# Fitting a minibinder to a helical face of a DUF1330 protein

How does a small protein grip a surface where greasy and polar groups sit side by side? This site, on a DUF1330 domain-containing protein from Polyangia, mixes small and hydrophobic helical residues with arginine, glutamine and glutamate. Covering nonpolar surface generally pays, but burying a polar group without a partner carries a cost.

Target sequence: MGAEGRQHVLLVGLQVTDEASYARYRAGMMPILLSHGGAFGHDFVVARVLKGDERINRVFTLLFPDRAARERFFADPQYRAVRAELFEPAVAATFILGELEATAG

Starting minibinder, 75 residues: MSSSLSSSEREILQNISRKAAKKLKEMVRELKEKGNYSEEEKREKYEKIRQYLEYIIEYGDEEDVEEVLEFLAEN

Predicted starting complex, target first:
């Protein structure tokens, strides 16, 4: 019954328009993410959109121990400051934001 | 005007560095005090420590960086 060992997975798809500001956002959010038990799973620059919104250029997953950890991370005042200063100017839109469920194998 | 970071952005990133340093120290002490981690657990902890250290070196002020490096040399 490994509910505590289960990873809660968030899928994110973005349109990044300021690479420098986004890189600083990634740097600043990483220690905060780690402090809540989070991590990046897969992390991709989109080479080409075959179907869907062509503006999506970054797709990644964030892994958390549980939904509560995810909620604490996004509510963290330091994260919110980093998001306001560095993410908001760098990202024109969030096109994908969803919880993923792991499958066997 | 070649500044790519505002003073508010720099302050935010430096404050995160101080908390990252605290977390780094906690993890190093845990590894030292609990000597029975599996190889996978050790590898995971070392990877997190590395990420904290890289962040601190890049964004921490001089005093914060010096403190962390001195701590690592002693532990």
């Amino acid at each position: 019954m490994g509910a505590e060992g289960r990873q809660h997975v968030l899928l994110v798809g973005l349109q990044v328009t300021d690479e420098a500001s986004y890189a600083r956002y990634r740097a600043g959010m990483m220690p905060i993410l780690l402090s809540h038990g989070g991590a990046f799973g897969h992390d991709f620059v989109v080479a080409r959109v075959l179907k869907g919104d062509e503006r999506i250029n970054r797709v990644f997953t964030l892994l958390f121990p549980d939904r509560a950890a995810r909620e604490r991370f996004f509510a963290d005042p330091q994260y919110r400051a980093v998001r306001a200063e560095l993410f908001e100017p760098a990202v024109a839109a969030t096109f994908i934001l969803g919880e993923l469920e792991a499958t066997a194998g | 005007m070649s500044s790519s970071l505002s003073s508010s952005e720099r302050e935010i990133l430096q404050n995160i560095s101080r908390k990252a340093a605290k977390k780094l120290k906690e993890m190093v002490r845990e590894l030292k005090e609990k000597g029975n981690y599996s190889e996978e657990e050790k590898r995971e902890k070392y990877e997190k420590i590395r990420q904290y250290l890289e962040y601190i070196i890049e964004y921490g002020d001089e005093e914060d960086v010096e403190e962390v490096l001195e701590f690592l040399a002693e532990n």

All structures and outcomes here are computer predictions, not measurements.

In the starting model, the binder's opening loop met the target's R24. Helix 1 ran past the target's E85, L86, V82 and Q78, while helix 2 covered its A27, P31 and L34. Each mutant was compared with the baseline, the best design up to that point.

## 1. Positions 15 and 16

Changing N to D at position 15 and I to Y at position 16 was predicted to weaken binding. In helix 1, N15 had grazed the target's Q78, and I16 had nestled among its G28, P31, I32 and V82. The mutant could not be placed reliably. Tyrosine may have crowded that patch, though the new charge could also have mattered.

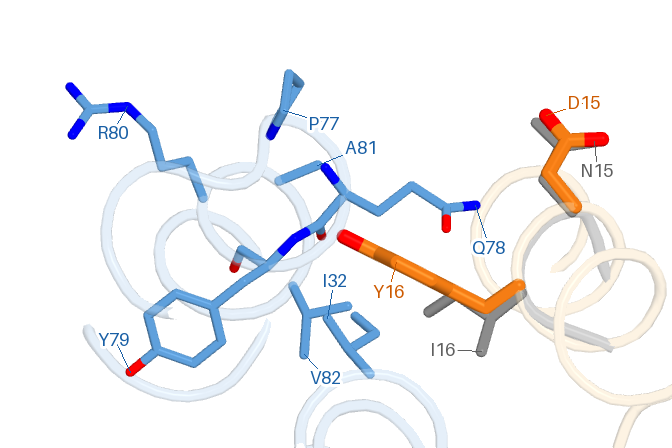
I16Y and N15D overlaid on the earlier pose near target I32, Q78 and V82, with old side chains gray, new ones orange and target residues blue. These views use one predicted model apiece and draw its polar contacts as dashes; the text goes by what most predictions agree on, which may be fewer bonds.

## 2. Positions 9 and 12

Together, E to Q at position 9 and I to L at position 12 were predicted to strengthen binding. E9 had put a negative charge beside the target's E85. Neutral Q9 hydrogen-bonded to that residue's backbone and kept the contact with target L86, while L12, a turn along helix 1, still covered target A81, V82 and E85. The binder's S8 lost a hydrogen bond to E85, and its S3 gained one to target R24. Relief of repulsion is a plausible explanation, though untested alone. Both mutations entered the baseline.

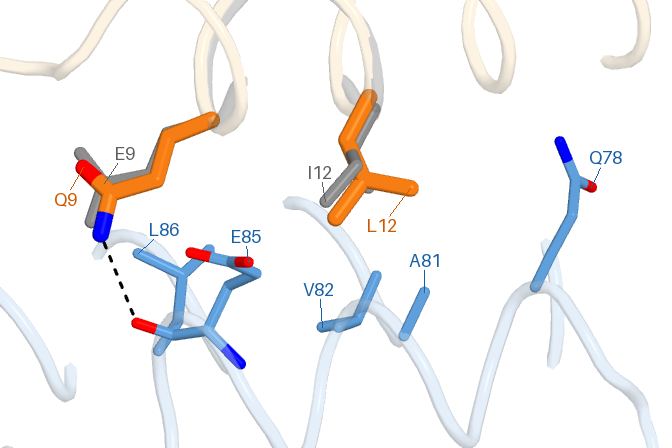
I12L and E9Q beside target A81, V82, E85 and L86.

## 3. Position 9

With Q to D at position 9, predicted binding weakened sharply, and no dependable bound structure emerged. Aspartate probably restored the repulsion with the target's E85, on a side chain too short to reproduce glutamine's contacts.

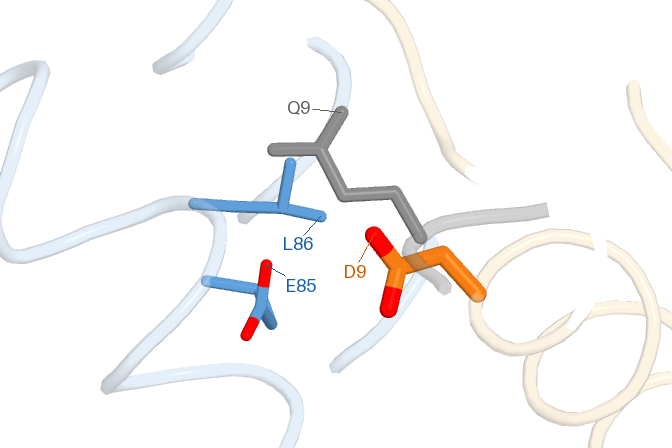
Q9D beside target E85 and L86.

## 4. Positions 5 and 55

The pairing of L to K at position 5 and Y to L at position 55 was predicted to weaken binding greatly. The loop's L5 had rested against target R24, and helix 2's Y55 had covered target A27, G28 and P31. The mutant's placement was uncertain. A positive charge near arginine and the loss of a broad ring were both possible causes.

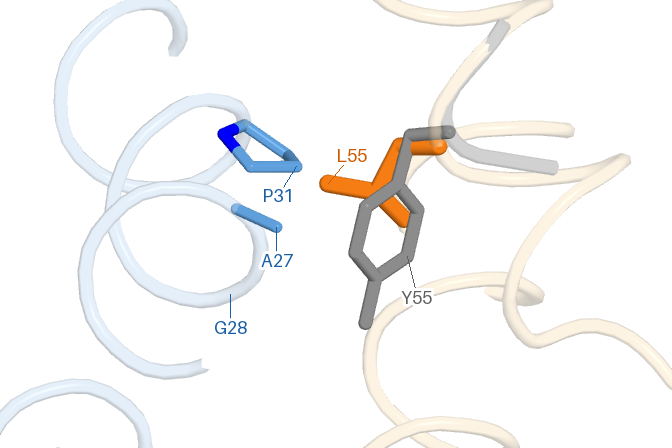
Y55L overlaid on the earlier pose near target A27, G28 and P31.

## 5. Position 19

A single mutation, K to S at position 19, was predicted to strengthen binding. The long helix 1 lysine had only brushed the target's Q78, whereas serine hydrogen-bonded to it, suggesting that a short polar group suited the gap. The gain came even though binder K48 now approached the like-charged target R6. S19 was carried forward.

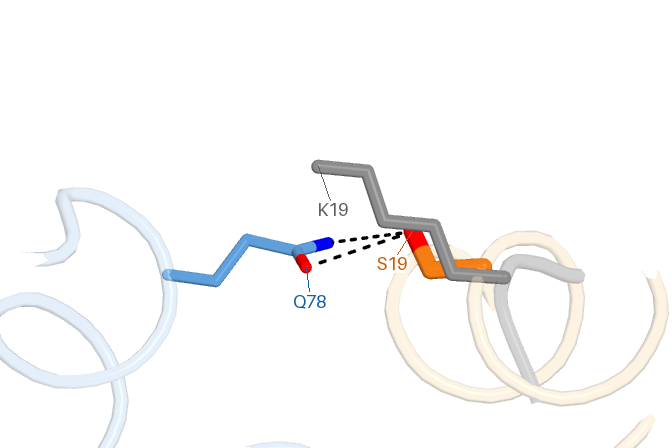
K19S beside target Q78.

## 6. Position 55

Swapping Y to F at position 55 weakened predicted binding. Without its hydroxyl, the ring still lay over target A27, G28 and P31. Elsewhere, binder I16 lost touch with target G28, and binder K48 left target R6 for L34. These shifts did not clearly explain the loss, and tyrosine stayed.

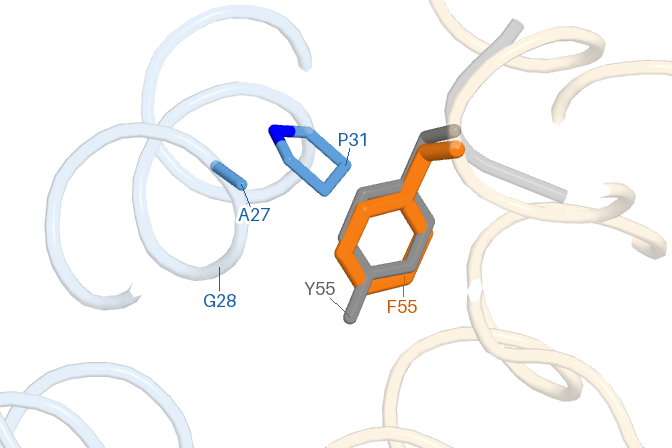
Y55F against target A27, G28 and P31.

## 7. Position 9

Q to R at position 9 was predicted to weaken binding substantially. Arginine formed a salt bridge with the target's E85 and touched its A81 and A84, but glutamine's backbone hydrogen bond and L86 contact disappeared, and the binder sat differently. The charge pair apparently could not make up for the altered fit.

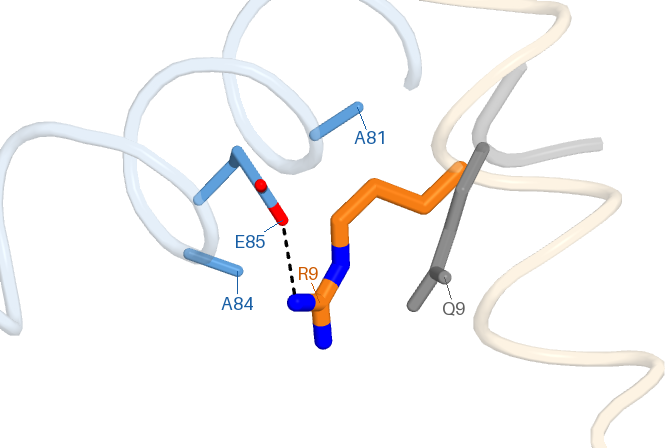
Q9R near target A81, A84 and E85, with the old binder overlaid on the new pose.

## 8. Positions 3 and 13

The mutant with S to I at position 3 and L to S at position 13 had much weaker predicted binding. The loop's S3 had made a backbone hydrogen bond to target R24, and helix 1's L13 had leaned on target L86. No convincing complex was found. Losing leucine's hydrophobic surface may have hurt, but the loop mutation could have too.

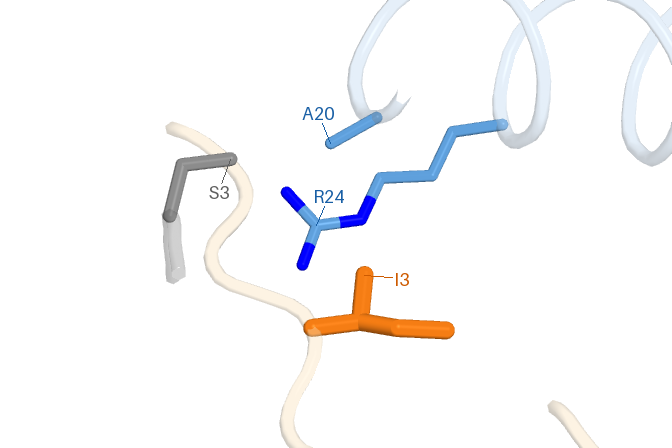
S3I overlaid on the earlier pose near target A20 and R24.

## 9. Positions 12 and 40

Predicted binding fell steeply with L to F at position 12 and E to G at position 40. L12 had fitted against target A81, V82 and E85, while E40, in helix 2, had no lasting target contact. The mutant's binding mode was unresolved. The ring may have been too bulky, or glycine may have destabilized its helix.

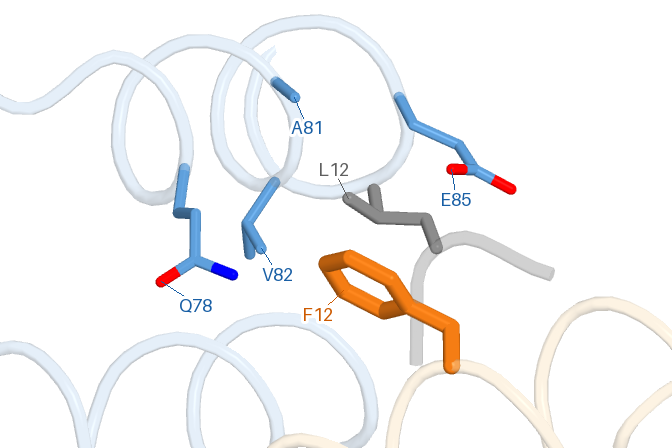
L12F near target Q78, A81, V82 and E85.

## 10. Positions 3 and 40

Introducing S to Q at position 3 and E to H at position 40 left predicted binding about the same. The backbone hydrogen bond from position 3 to target R24 vanished, as did the close approach of binder K48 to target R6, and position 40 stayed clear of the target. Small effects may have cancelled. The baseline stood.

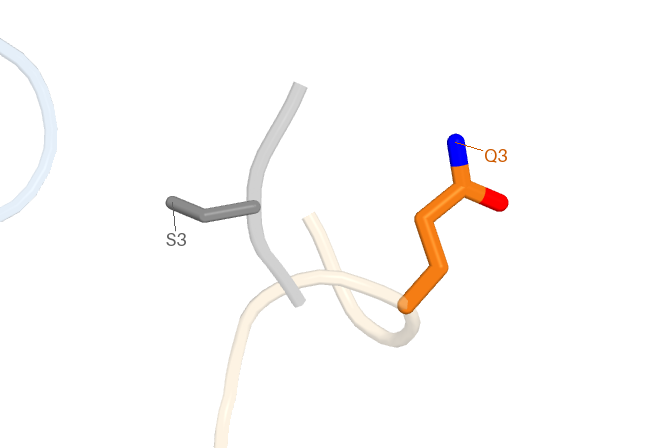
S3Q with the old binder overlaid on the new pose and no target residue close enough to draw.

## 11. Positions 3, 4, 13 and 15

Four mutations, S to E at position 3, S to G at position 4, L to M at position 13 and N to S at position 15, were jointly predicted to strengthen binding. In the loop, E3 kept the backbone bond to target R24, which G4 only skimmed, as serine had.

In helix 1, M13 reached target A27 and G28 instead of L86, while binder I16 and Y55 lost contact with G28. S15 turned a glancing contact with target Q78 into side-chain and backbone hydrogen bonding. That may have helped, but no mutation could be credited alone. All four were kept.

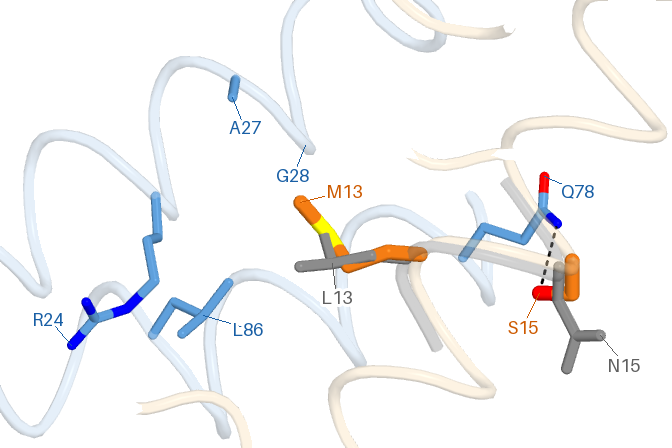
L13M and N15S among target R24, A27, G28, Q78 and L86.

## 12. Positions 13 and 55

Combining M to F at position 13 with Y to F at position 55 was predicted to strengthen binding. F13 gave up target A27 but spanned target G28 and L86, and F55 added G28 to tyrosine's contacts with A27 and P31. Binder Q9 traded its bond to target E85's backbone for one to the side chain.

F55 alone had weakened predicted binding in mutant 6, so either F13 outweighed it or the changed surroundings suited it better. Both rings joined the baseline.

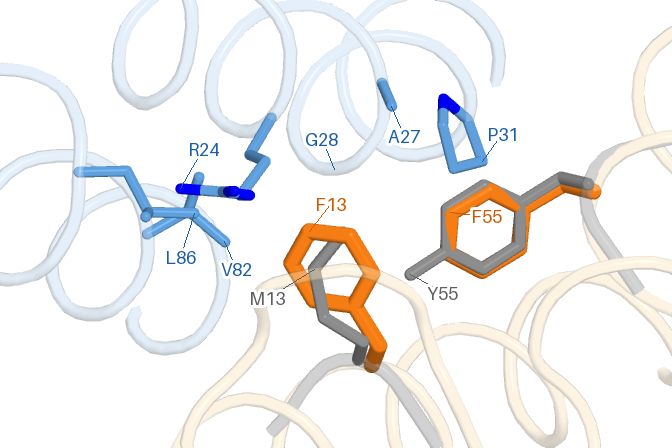
M13F and Y55F near target A27, G28, P31 and L86.

## 13. Positions 5, 9, 19 and 23

L to E at position 5, Q to N at position 9, S to T at position 19 and K to T at position 23 were together predicted to weaken binding severely. E5 left target R24 and hovered near target E85. N9 still hydrogen-bonded to E85 but no longer lay against it or L86. T19 kept the bond to target Q78, while T23, further along helix 1, loosened lysine's contact with target S35. Binder S8 even gained a bond to E85, so lost packing seems a likelier cause than lost hydrogen bonds.

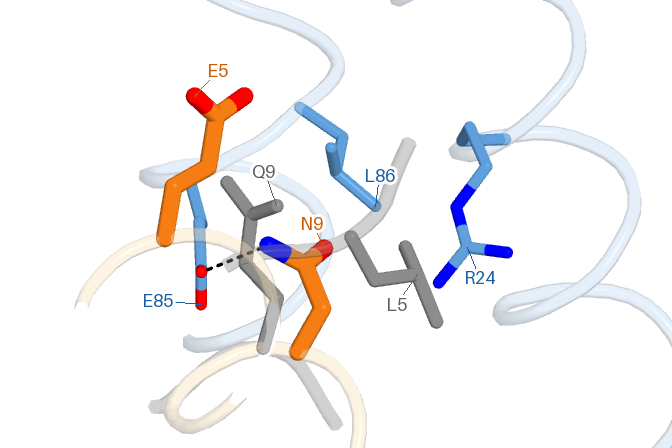
Q9N and L5E near target R24, E85 and L86.

## 14. Positions 16 and 23

A large drop in predicted binding followed I to F at position 16 and K to R at position 23. I16 had sat against target P31, I32 and Q78, and K23 against target S35. The mutant could not be docked with any certainty. As in mutant 1, a ring at 16 may have been too large, although neither ring was tested alone.

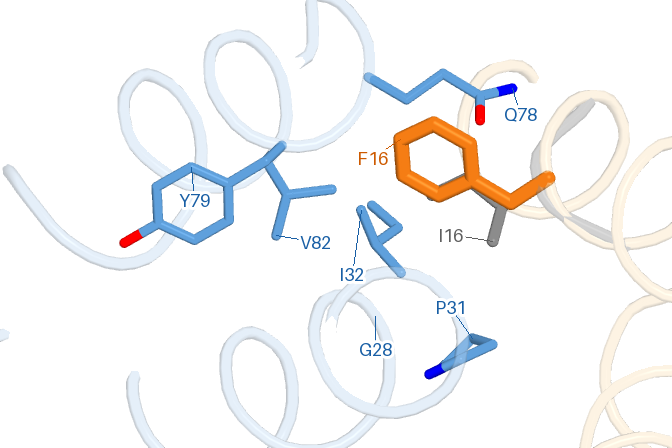
I16F overlaid on the earlier pose near target P31, I32, Q78 and V82.

## 15. Positions 5 and 8

Little changed in predicted binding with L to F at position 5 and S to K at position 8. F5 took over leucine's contact with target R24. In helix 1, K8 formed a salt bridge with target E85, which serine had hardly reached, but binder Q9 lost its hydrogen bond there. One interaction may simply have replaced another, and neither mutation was kept.

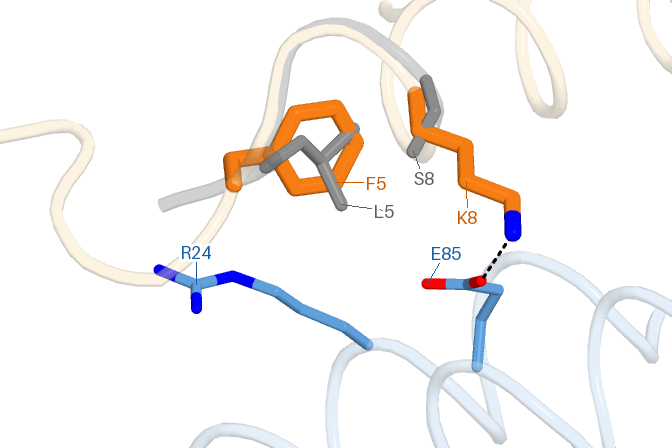
L5F and S8K beside target R24 and E85.

## 16. Positions 11, 19, 23 and 51

The set of E to R at position 11, S to D at position 19, K to M at position 23 and Q to L at position 51 was predicted to weaken binding drastically. Position 11, in helix 1, made no stable contact before or after. D19, M23 and helix 2's L51 lost their predecessors' contacts with target Q78, S35 and L34, respectively. Binder Q9 and S15 also lost hydrogen bonds, suggesting a broad disruption that could not be traced to one mutation.

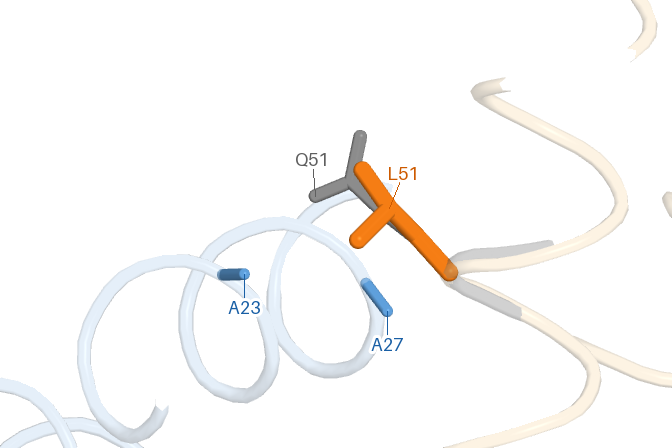
Q51L near target A23 and A27, with the old binder overlaid on the new pose.

## The resulting design

Mutant 12 was the best overall, with a confidently modelled interface and far stronger predicted binding than the start. It carried E3, G4, Q9, L12, F13, S15, S19 and F55.

Final sequence: MSEGLSSSQRELFQSISRSAAKKLKEMVRELKEKGNYSEEEKREKYEKIRQYLEFIIEYGDEEDVEEVLEFLAEN

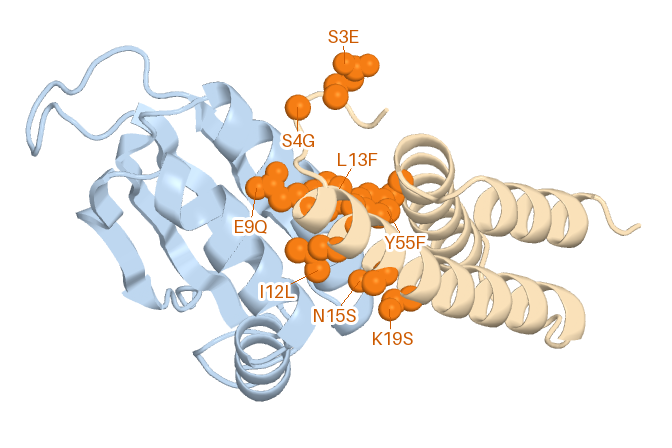
The final complex, with the target pale blue, the binder pale orange and side chains that differ from the start as orange spheres.

## What this target wants

The predictions favored a hydrophobic center. On the binder, that meant leucine at 12 against target A81 and V82, isoleucine at 16 against P31 and I32, and phenylalanine at 13 across G28 and L86. Aromatic binder residues at 52, 55 and 59 covered the target's stretch from A27 to L34, with F55 favored over tyrosine only in F13's company.

Around that center, they favored neutral hydrogen-bonding groups: binder Q9 for target E85, and S15 and S19 for target Q78. The binder's loop held target R24 through the backbone at 3 and 4 and a hydrophobic side chain at 5.

The clearest thing to avoid was aspartate or arginine at binder position 9. Rings at 12 or 16, a charge at 5, serine at 13 and leucine at 55 also looked unfavorable, though each was tested only alongside other mutations. Neither new salt bridge to target E85 came with stronger predicted binding.